# Reading a Helical Binder, One Replacement at a Time

One arginine gives this site much of its character: a positive charge on a helix, in a surface made largely of leucines, serines and other small or greasy side chains. The target is an isopropylmalate dehydrogenase-like domain-containing protein from Pentapetalae. The binder is a 94-residue minibinder with four helices.

Target sequence: MPPENLANPTALLLSSVSMLRHLELHDKADRIQDAILKTIAEGKYRTGDLGGTASTTEFTNAICDHL

Starting binder sequence: DDDDDDDDDDKKKKKIKKKIAKELTKVLKIFEKDPPEIIEVLEENGGSPGFVDKILSLLSPKEKKKLMKILKKLKKALEELDEVEKKKKKKKKS

Computed backbone of the complex, before any changes:
Amino acid sequence: MPPENLANPTALLLSSVSMLRHLELHDKADRIQDAILKTIAEGKYRTGDLGGTASTTEFTNAICDHL
Amino acid sequence: DDDDDDDDDDKKKKKIKKKIAKELTKVLKIFEKDPPEIIEVLEENGGSPGFVDKILSLLSPKEKKKLMKILKKLKKALEELDEVEKKKKKKKKS
Repeated sequence: MPPENLANPTALLLSSVSMLRHLELHDKADRIQDAILKTIAEGKYRTGDLGGTASTTEFTNAICDHL
Repeated sequence: DDDDDDDDDDKKKKKIKKKIAKELTKVLKIFEKDPPEIIEVLEENGGSPGFVDKILSLLSPKEKKKLMKILKKLKKALEELDEVEKKKKKKKKS
């Protein structure tokens, strides 16, 4: 069975930030990047790559709470 | 009767943020099948400008199309969120 969580969801979401920047959405990209960094700094919802047990869905929800 | 207070703006923001969370989760699911290859690219490039082109080269045409659809929905949701916040700032200033 494949693992249900990605090894590095932070890096993959930052790739989405870079993709938004390539679409000329720089302020939107900055906003999502800032929310990702705040979520990691808060430390409540860390995925396994950051030493936590949060699912990818829990991680993305936490990111959006910081938007 | 208190139906017209600012709580409606908070509900709109929460709903829009939920859309954004759904789309971010969909992005992660695109890469779920090939996380070791994607992780290798991320580690090698560290967010450089060429990083996006490398990630897109690892995706099939179907996956690229799905990713572009997700990014378009993220753009729209973020624009909606910005509009709600502009209206909230106007109400506070007036």

The arginine is the target's Arg31, and in the starting model the binder's Glu85 formed a salt bridge with it. The binder's helix 1 ran along the target's Leu6, Leu12, Leu13, Thr60 and Cys64, while helix 4 covered Met19, Leu23, Lys28 and Ile32.

All structures and binding effects here were computed, so they are plausible estimates rather than measurements. Each candidate carried several replacements, made together on the current lead, the best design so far.

## 1. Glu32, Ile39 and Asp82

Lysine in place of Glu32, alanine in place of Ile39 and phenylalanine in place of Asp82: probably a worse binder. The current lead stayed as it was. In it, Glu32 on helix 1 lay against the target's Leu6, Ile39 on helix 2 grazed Ala7 and Asn8, and Asp82 on helix 4 came near Lys28. The model could not settle how the candidate docked, so its contacts cannot say which replacement hurt.

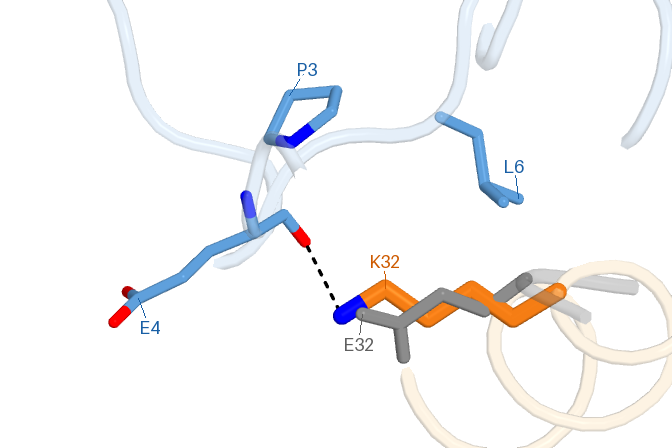
Lysine in place of Glu32, near the target's Pro3, Glu4 and Leu6, with the old side chain gray, the new one orange and the target's residues blue. These views use one predicted model apiece and draw its polar contacts as dashes; the discussion ignores those that don't recur across predictions.

## 2. Ala21, Leu42 and Leu78

With glutamate in place of Ala21, valine in place of Leu42 and glutamate in place of Leu78, predicted affinity for the target went down. The lead was kept. Its Ala21, on helix 1, fitted against the target's Thr60, Asn61 and Cys64. Leu42 on helix 2 met Ala11 and Leu12, and Leu78 on helix 4 met Lys28 and Ile32. No reliable docking emerged for the candidate. Glutamate is much bulkier than alanine, which may have been a problem at position 21.

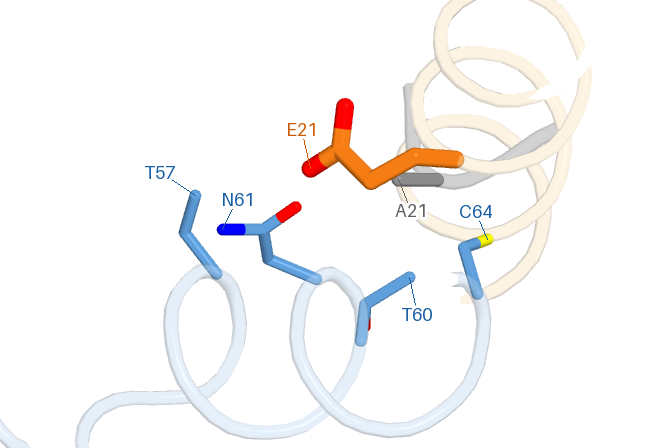
Glutamate in place of Ala21, beside the target's Thr57, Thr60, Asn61 and Cys64.

## 3. Leu28, Phe31 and Leu78

Per the model, tyrosine in place of Leu28, isoleucine in place of Phe31 and tryptophan in place of Leu78 probably lowered affinity for the target. The lead did not change. On its helix 1, Leu28 nestled among the target's Leu6, Pro9, Leu12, Leu13 and Thr56, and Phe31 touched Leu12. Leu78 covered Lys28 and Ile32. The candidate's placement was again uncertain. Tyrosine is larger and more polar than leucine, a plausible mismatch for that mostly greasy pocket.

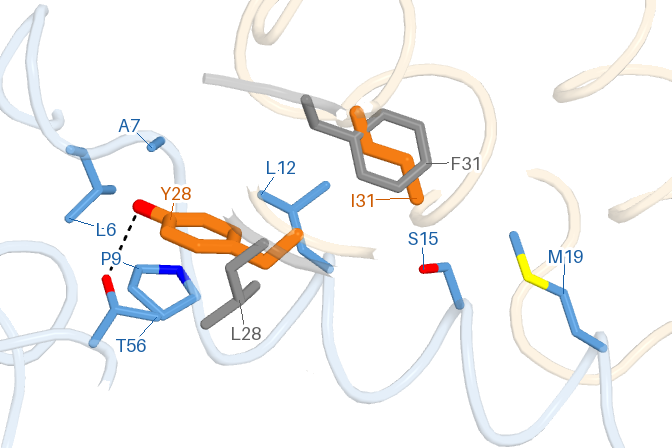
Tyrosine in place of Leu28 and isoleucine in place of Phe31, near the target's Leu6, Pro9, Leu12, Met19 and Thr56.

## 4. Val27, Glu32 and Leu42

The predicted effect of isoleucine in place of Val27, isoleucine in place of Glu32 and glutamate in place of Leu42 on binding was neutral, and the lead was retained. Ile27 grazed the target's Ser16 just as valine had, and Ile32 still met Leu6. Glu42 kept Ala11 but lost Leu12. On helix 4, Met68 let go of Leu23 and Leu71 of Leu20. The contacts do not explain why these losses cost so little.

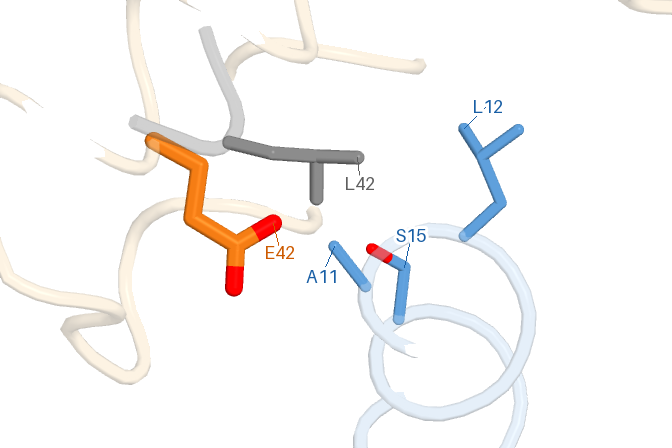
Glutamate in place of Leu42, near the target's Ala11, Leu12 and Ser15.

## 5. Leu24, Leu28 and Leu81

Phenylalanine in place of Leu24, lysine in place of Leu28 and phenylalanine in place of Leu81: probably a worse binder. The lead stood. In it, helix 1's Leu24 sat against the target's Leu13 and Thr60, Leu28 filled its pocket of leucines and Pro9, and helix 4's Leu81 lay over Arg31 and Leu67. The model found no dependable arrangement for the candidate. A charged lysine among nonpolar side chains is one likely reason.

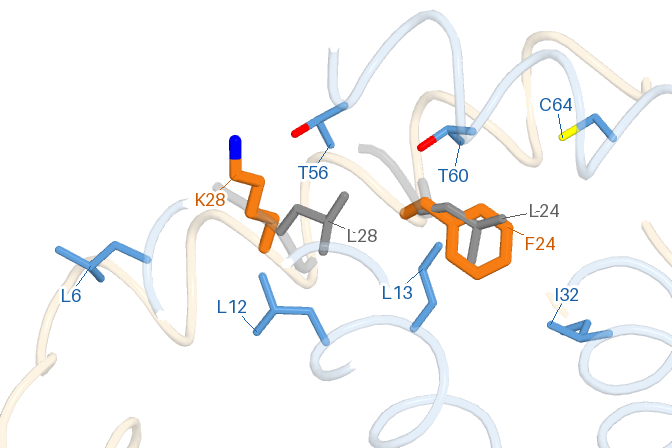
Lysine in place of Leu28 and phenylalanine in place of Leu24, near the target's Leu6, Leu12, Leu13, Thr56 and Thr60.

## 6. Thr25, Ile55, Lys69 and Asp82

With glutamine in place of Thr25, valine in place of Ile55, arginine in place of Lys69 and glutamate in place of Asp82, predicted affinity for the target went up. All four were carried forward. Gln25 on helix 1 kept the hydrogen bond to the target's Thr60 and added contact with Thr57. Val55 on helix 3 still met Met19, and position 69 stayed clear of the target. Glu82 formed a salt bridge with Lys28, which Glu79 now also touched. Opposite charges may have helped here.

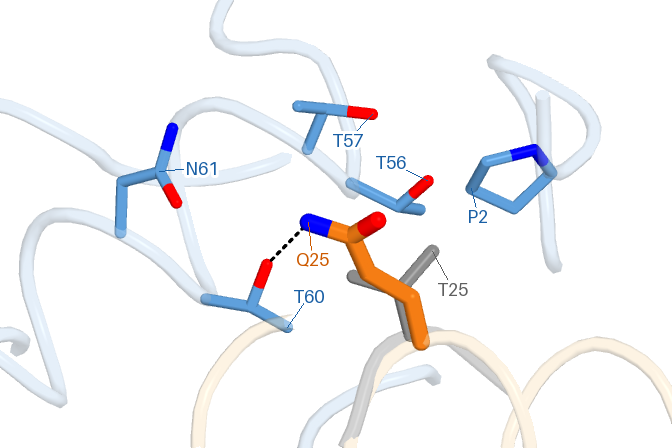
Glutamine in place of Thr25, near the target's Pro2, Thr56, Thr57, Thr60 and Asn61.

## 7. Phe51, Val55 and Glu79

Per the model, histidine in place of Phe51, tryptophan in place of Val55 and aspartate in place of Glu79 probably boosted affinity for the target. All three joined the lead. Phe51, in a loop, had met the target's Ser15 and Ser18; His51 met neither steadily. Trp55 kept Met19 and reached Ser15, as its greater size would allow. Asp79 turned a looser contact with Lys28 into a salt bridge. The separate shares cannot be told apart.

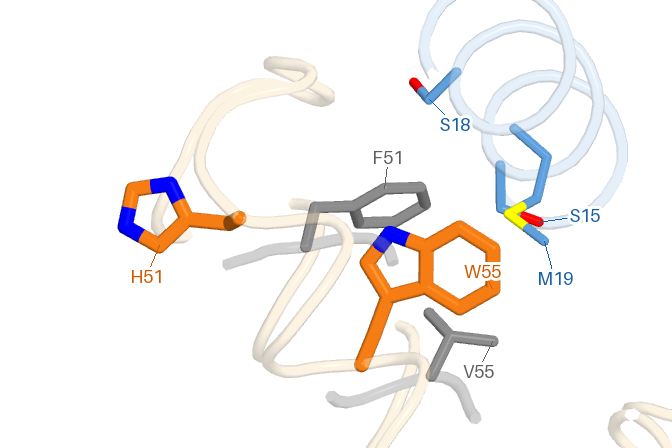
Tryptophan in place of Val55 and histidine in place of Phe51, near the target's Ser15, Ser18 and Met19.

## 8. Glu32, Gly47, Leu78 and Glu85

The predicted effect of valine in place of Glu32, threonine in place of Gly47, valine in place of Leu78 and aspartate in place of Glu85 on binding was negative, so the lead remained. Val32 lost a faint touch on the target's Leu6. Thr47, in a loop, gained Leu14 and kept its backbone's hydrogen bond to Ser18. Asp85 kept the salt bridge with Arg31. Val78 held Lys28 but lost Ile32, perhaps because valine is smaller than leucine.

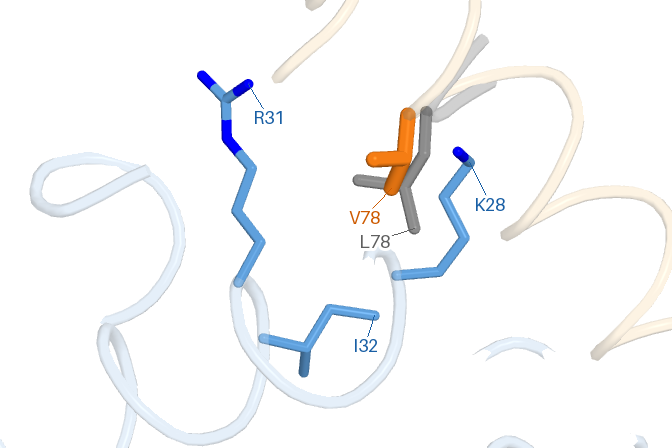
Valine in place of Leu78, near the target's Lys28, Arg31 and Ile32.

## 9. Pro35, Leu42 and Lys75

Alanine in place of Pro35, phenylalanine in place of Leu42 and alanine in place of Lys75: probably a better binder. All three were carried forward. On helix 2, Ala35 now met the target's Leu12, and Phe42 settled on Ala11 and Leu14, where leucine had only grazed Ala11 and Ser15. On helix 4, Ala75 kept Lys28 but gave up Leu25. Removing a lysine that sat beside the target's own Lys28 may have eased a clash of like charges. Glu82 lost its salt bridge with Lys28.

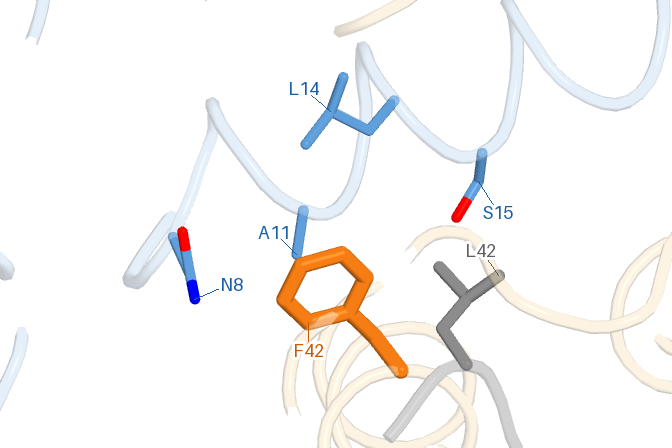
Phenylalanine in place of Leu42, near the target's Asn8, Ala11, Leu14 and Ser15.

## 10. Glu23, Phe42 and Trp55

With glutamine in place of Glu23, tyrosine in place of Phe42 and valine in place of Trp55, predicted affinity for the target held steady. The lead was not replaced. Position 23 made no steady contact either way, and Tyr42 kept phenylalanine's partners, Ala11 and Leu14. Val55 held Met19 but lost Ser15 and the hydrogen bond to Ser18. His51 gained contact and a hydrogen bond with Ser15, which may have offset that loss.

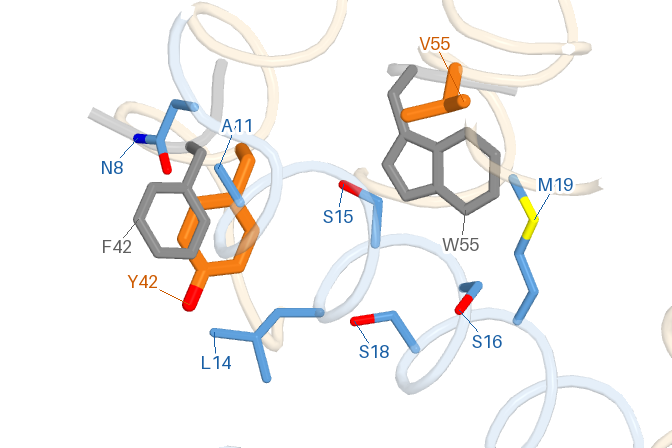
Tyrosine in place of Phe42 and valine in place of Trp55, near the target's Ala11, Leu14, Ser15, Ser18 and Met19.

## 11. Asp1, Leu74 and Lys76

Per the model, serine in place of Asp1, methionine in place of Leu74 and glutamate in place of Lys76 probably boosted affinity for the target. All three entered the lead. Positions 1 and 76 made no steady contact before or after. Met74 on helix 4 only grazed the target's Leu20 and Ile32, where leucine had sat firmly on Ile32. Elsewhere, Gln25 gained Pro2, Leu28 gained Pro3 and Ile39 gained Ala11, while Trp55 lost its hydrogen bond to Ser18. Nothing at the replaced positions explains the gain.

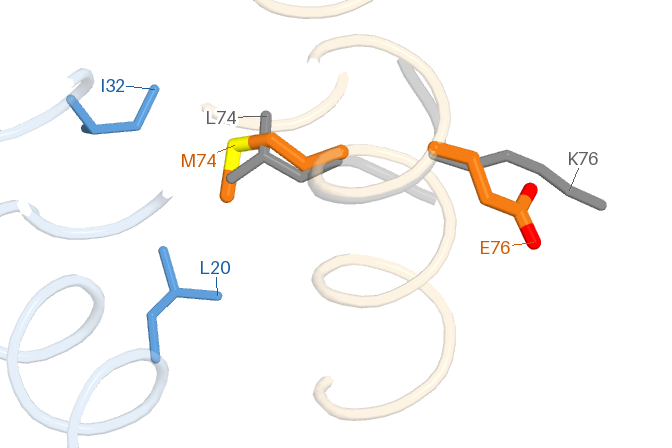
Methionine in place of Leu74 and glutamate in place of Lys76, near the target's Leu20 and Ile32.

## 12. Leu28, Phe42 and Met68

The predicted effect of phenylalanine in place of Leu28, histidine in place of Phe42 and leucine in place of Met68 on binding was negative, and the lead held. Yet Phe28 kept leucine's partners and added the target's Thr56. His42 still met Ala11 and Leu14, and Leu68 added Met19 to Leu23. Only Glu32's contact with Leu6 was lost. These contacts do not account for the decline.

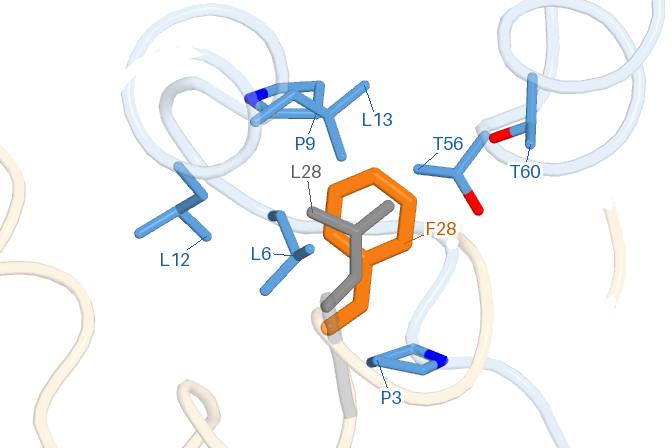
Phenylalanine in place of Leu28, near the target's Pro3, Leu6, Pro9, Leu12, Leu13 and Thr56.

## 13. Lys29, Pro36 and Lys54

Glutamate in place of Lys29, aspartate in place of Pro36 and glutamine in place of Lys54: probably a better binder. All three were carried forward. Lys29, on helix 1, had rested on the target's Pro3. Glu29 instead touched Met1, and its side chain made a hydrogen bond to that residue's backbone. Positions 36 and 54 met no target residue before or after. The new polar contact is a plausible source of the gain, though it was not tested alone.

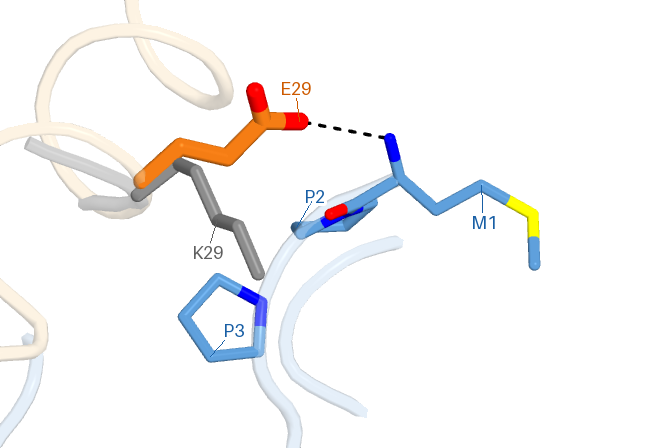
Glutamate in place of Lys29, near the target's Met1, Pro2 and Pro3.

## 14. Ala21, Glu32 and Leu78

With isoleucine in place of Ala21, phenylalanine in place of Glu32 and histidine in place of Leu78, predicted affinity for the target went down by a large margin. The lead stayed. Ile21 touched more of the target, adding Thr60, Ile63 and Leu67 to Cys64, and Phe32 added Leu6 to Pro3. But Ile20 lost Cys64, Leu24 lost Thr60 and His78 lost Leu67. Lys17 also drew close to Arg31, where like charges would be expected to repel.

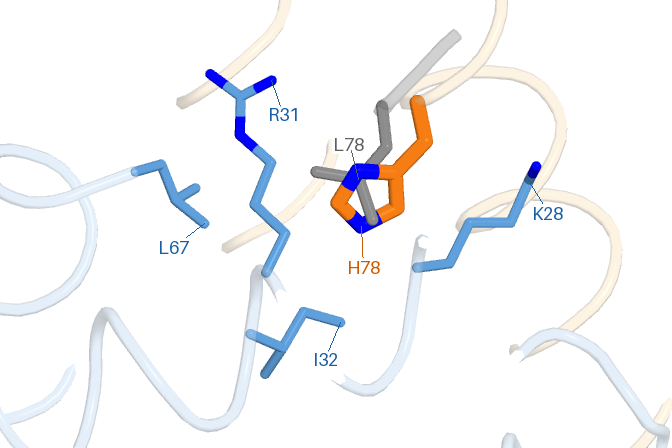
Histidine in place of Leu78, near the target's Lys28, Arg31, Ile32 and Leu67.

## 15. Leu28, Pro49 and Leu81

Per the model, proline in place of Leu28, tyrosine in place of Pro49 and tyrosine in place of Leu81 probably lowered affinity for the target, and greatly. The lead was unchanged. Pro28 lost Pro3 and Leu13, perhaps because it is smaller than leucine. Glu29 lost Met1, including the hydrogen bond. Tyr49, in a loop, gained Leu14, Val17 and hydrogen bonds to Ser18 and Gln33, while Tyr81 still met Arg31. Added contacts did not rescue the candidate.

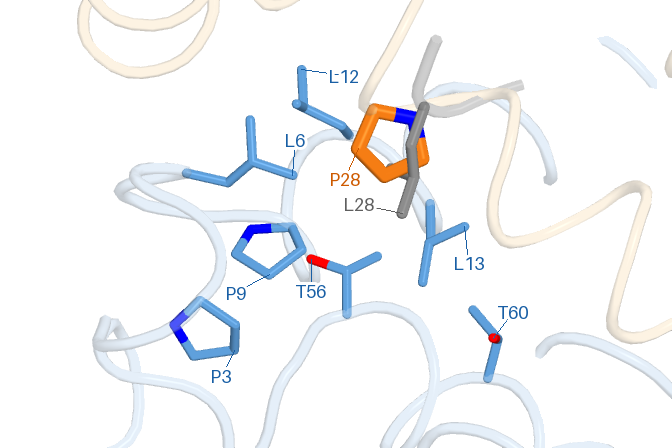
Proline in place of Leu28, near the target's Pro3, Leu6, Pro9, Leu12, Leu13 and Thr56.

## 16. Ile30, Glu44 and Lys66

The predicted effect of alanine in place of Ile30, lysine in place of Glu44 and glutamine in place of Lys66 on binding was positive, and all three were carried forward. None of these positions, on helices 1, 2 and 4, touched the target before or after. Elsewhere, Val27 gained the target's Leu13, Leu28 gained Thr56 and Glu29 gained Pro2, while Val52 lost Ser18 and Leu78 lost Leu67. How the replacements led to these shifts is unclear.

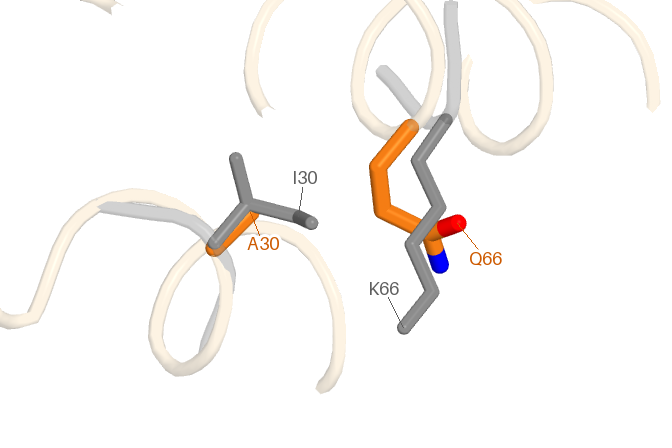
Alanine in place of Ile30 and glutamine in place of Lys66, with no target residue close enough to be drawn.

## 17. Glu32, Pro49 and Met74

Serine in place of Glu32, phenylalanine in place of Pro49 and valine in place of Met74: probably a much worse binder. The lead remained. Ser32 only grazed the target's Pro3 and Leu6, and Val74 only grazed Ile32; both are smaller than the side chains they replaced, which may explain the weaker contact. Phe49 kept Leu14 and gained a backbone hydrogen bond to Ser18, but lost Ser15. Val27 also lost Leu13 and Ser16.

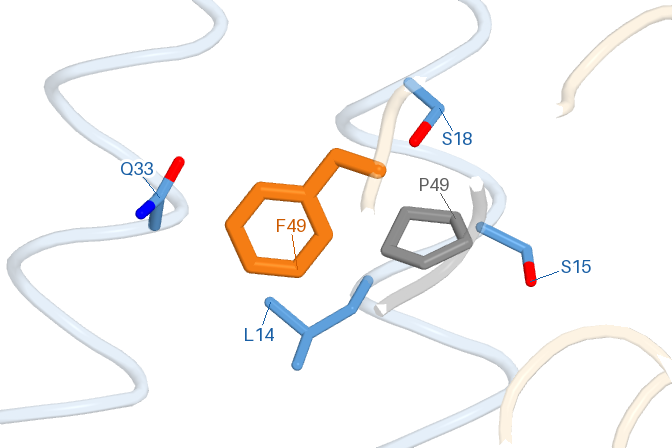
Phenylalanine in place of Pro49, near the target's Leu14, Ser15, Ser18 and Gln33.

## 18. Ala21, Leu24, Glu29 and Ala75

With serine in place of Ala21, alanine in place of Leu24, aspartate in place of Glu29 and valine in place of Ala75, predicted affinity for the target went down sharply. The lead was kept. There, Ala21 met the target's Cys64, Leu24 met Leu13, Thr60 and Ile63, Glu29 held Met1, and Ala75 lay on Lys28. The candidate had no trustworthy docking. Alanine is much smaller than leucine, so a gap at position 24 is one possible cause.

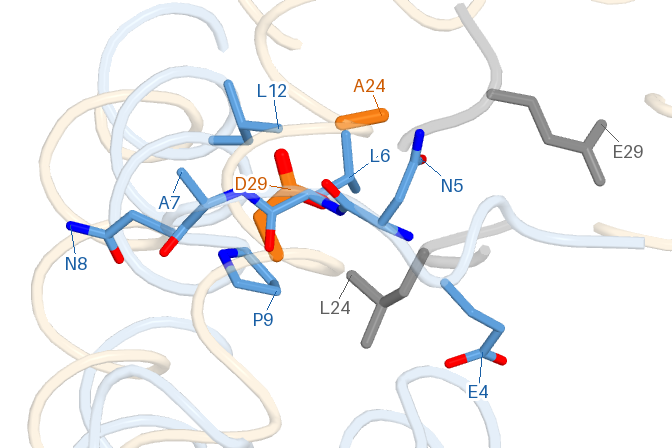
Alanine in place of Leu24 and aspartate in place of Glu29, laid onto the earlier design's pose near the target's Glu4, Leu6, Pro9 and Leu12.

## The final design

The best design overall was the lead set by candidate 16, predicted to bind far better than the starting design.

Final binder sequence: SDDDDDDDDDKKKKKIKKKIAKELQKVLEAFEKDADEIIEVFEKNGGSPGHVDQWLSLLSPKEKKQLMRILKKMAEALDELEEVEKKKKKKKKS

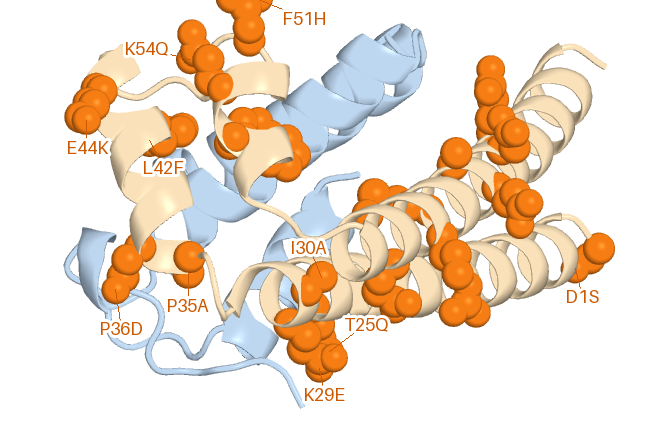
The whole final complex, with the target pale blue, the binder pale orange and the side chains that differ from the start shown as orange spheres.

## What this target wants from a binder

The predictions favored a greasy helix 1. Leucine at position 28 suited the pocket around the target's Leu6, Pro9, Leu12 and Leu13: tyrosine, lysine, phenylalanine and proline all appeared in losing candidates. Leu24 likewise outlasted phenylalanine and alanine. Position 21 favored small alanine over glutamate, isoleucine and serine. None of these was tested alone, so the pattern is suggestive.

Polar side chains had a place at the edges. Gln25 served Thr60, and Glu29 served Met1. Acids suited the positive patch, with Asp79 facing Lys28 and Glu85 facing Arg31. Leu78, beside Lys28 and Ile32, was never successfully replaced.

On helix 2, phenylalanine at position 42 came in with a gain, tyrosine looked equivalent, and histidine arrived with a loss. Trp55 reached Ser15 and Met19, but valine there appeared in a neutral candidate, so tryptophan may not be essential.

The predictions advise against a charge or proline at position 28, a bulkier side chain at position 21, and bulky aromatics at Pro49. They also warn against counting contacts alone: some losing candidates touched more of the target, and some gains came with replacements that never touched it.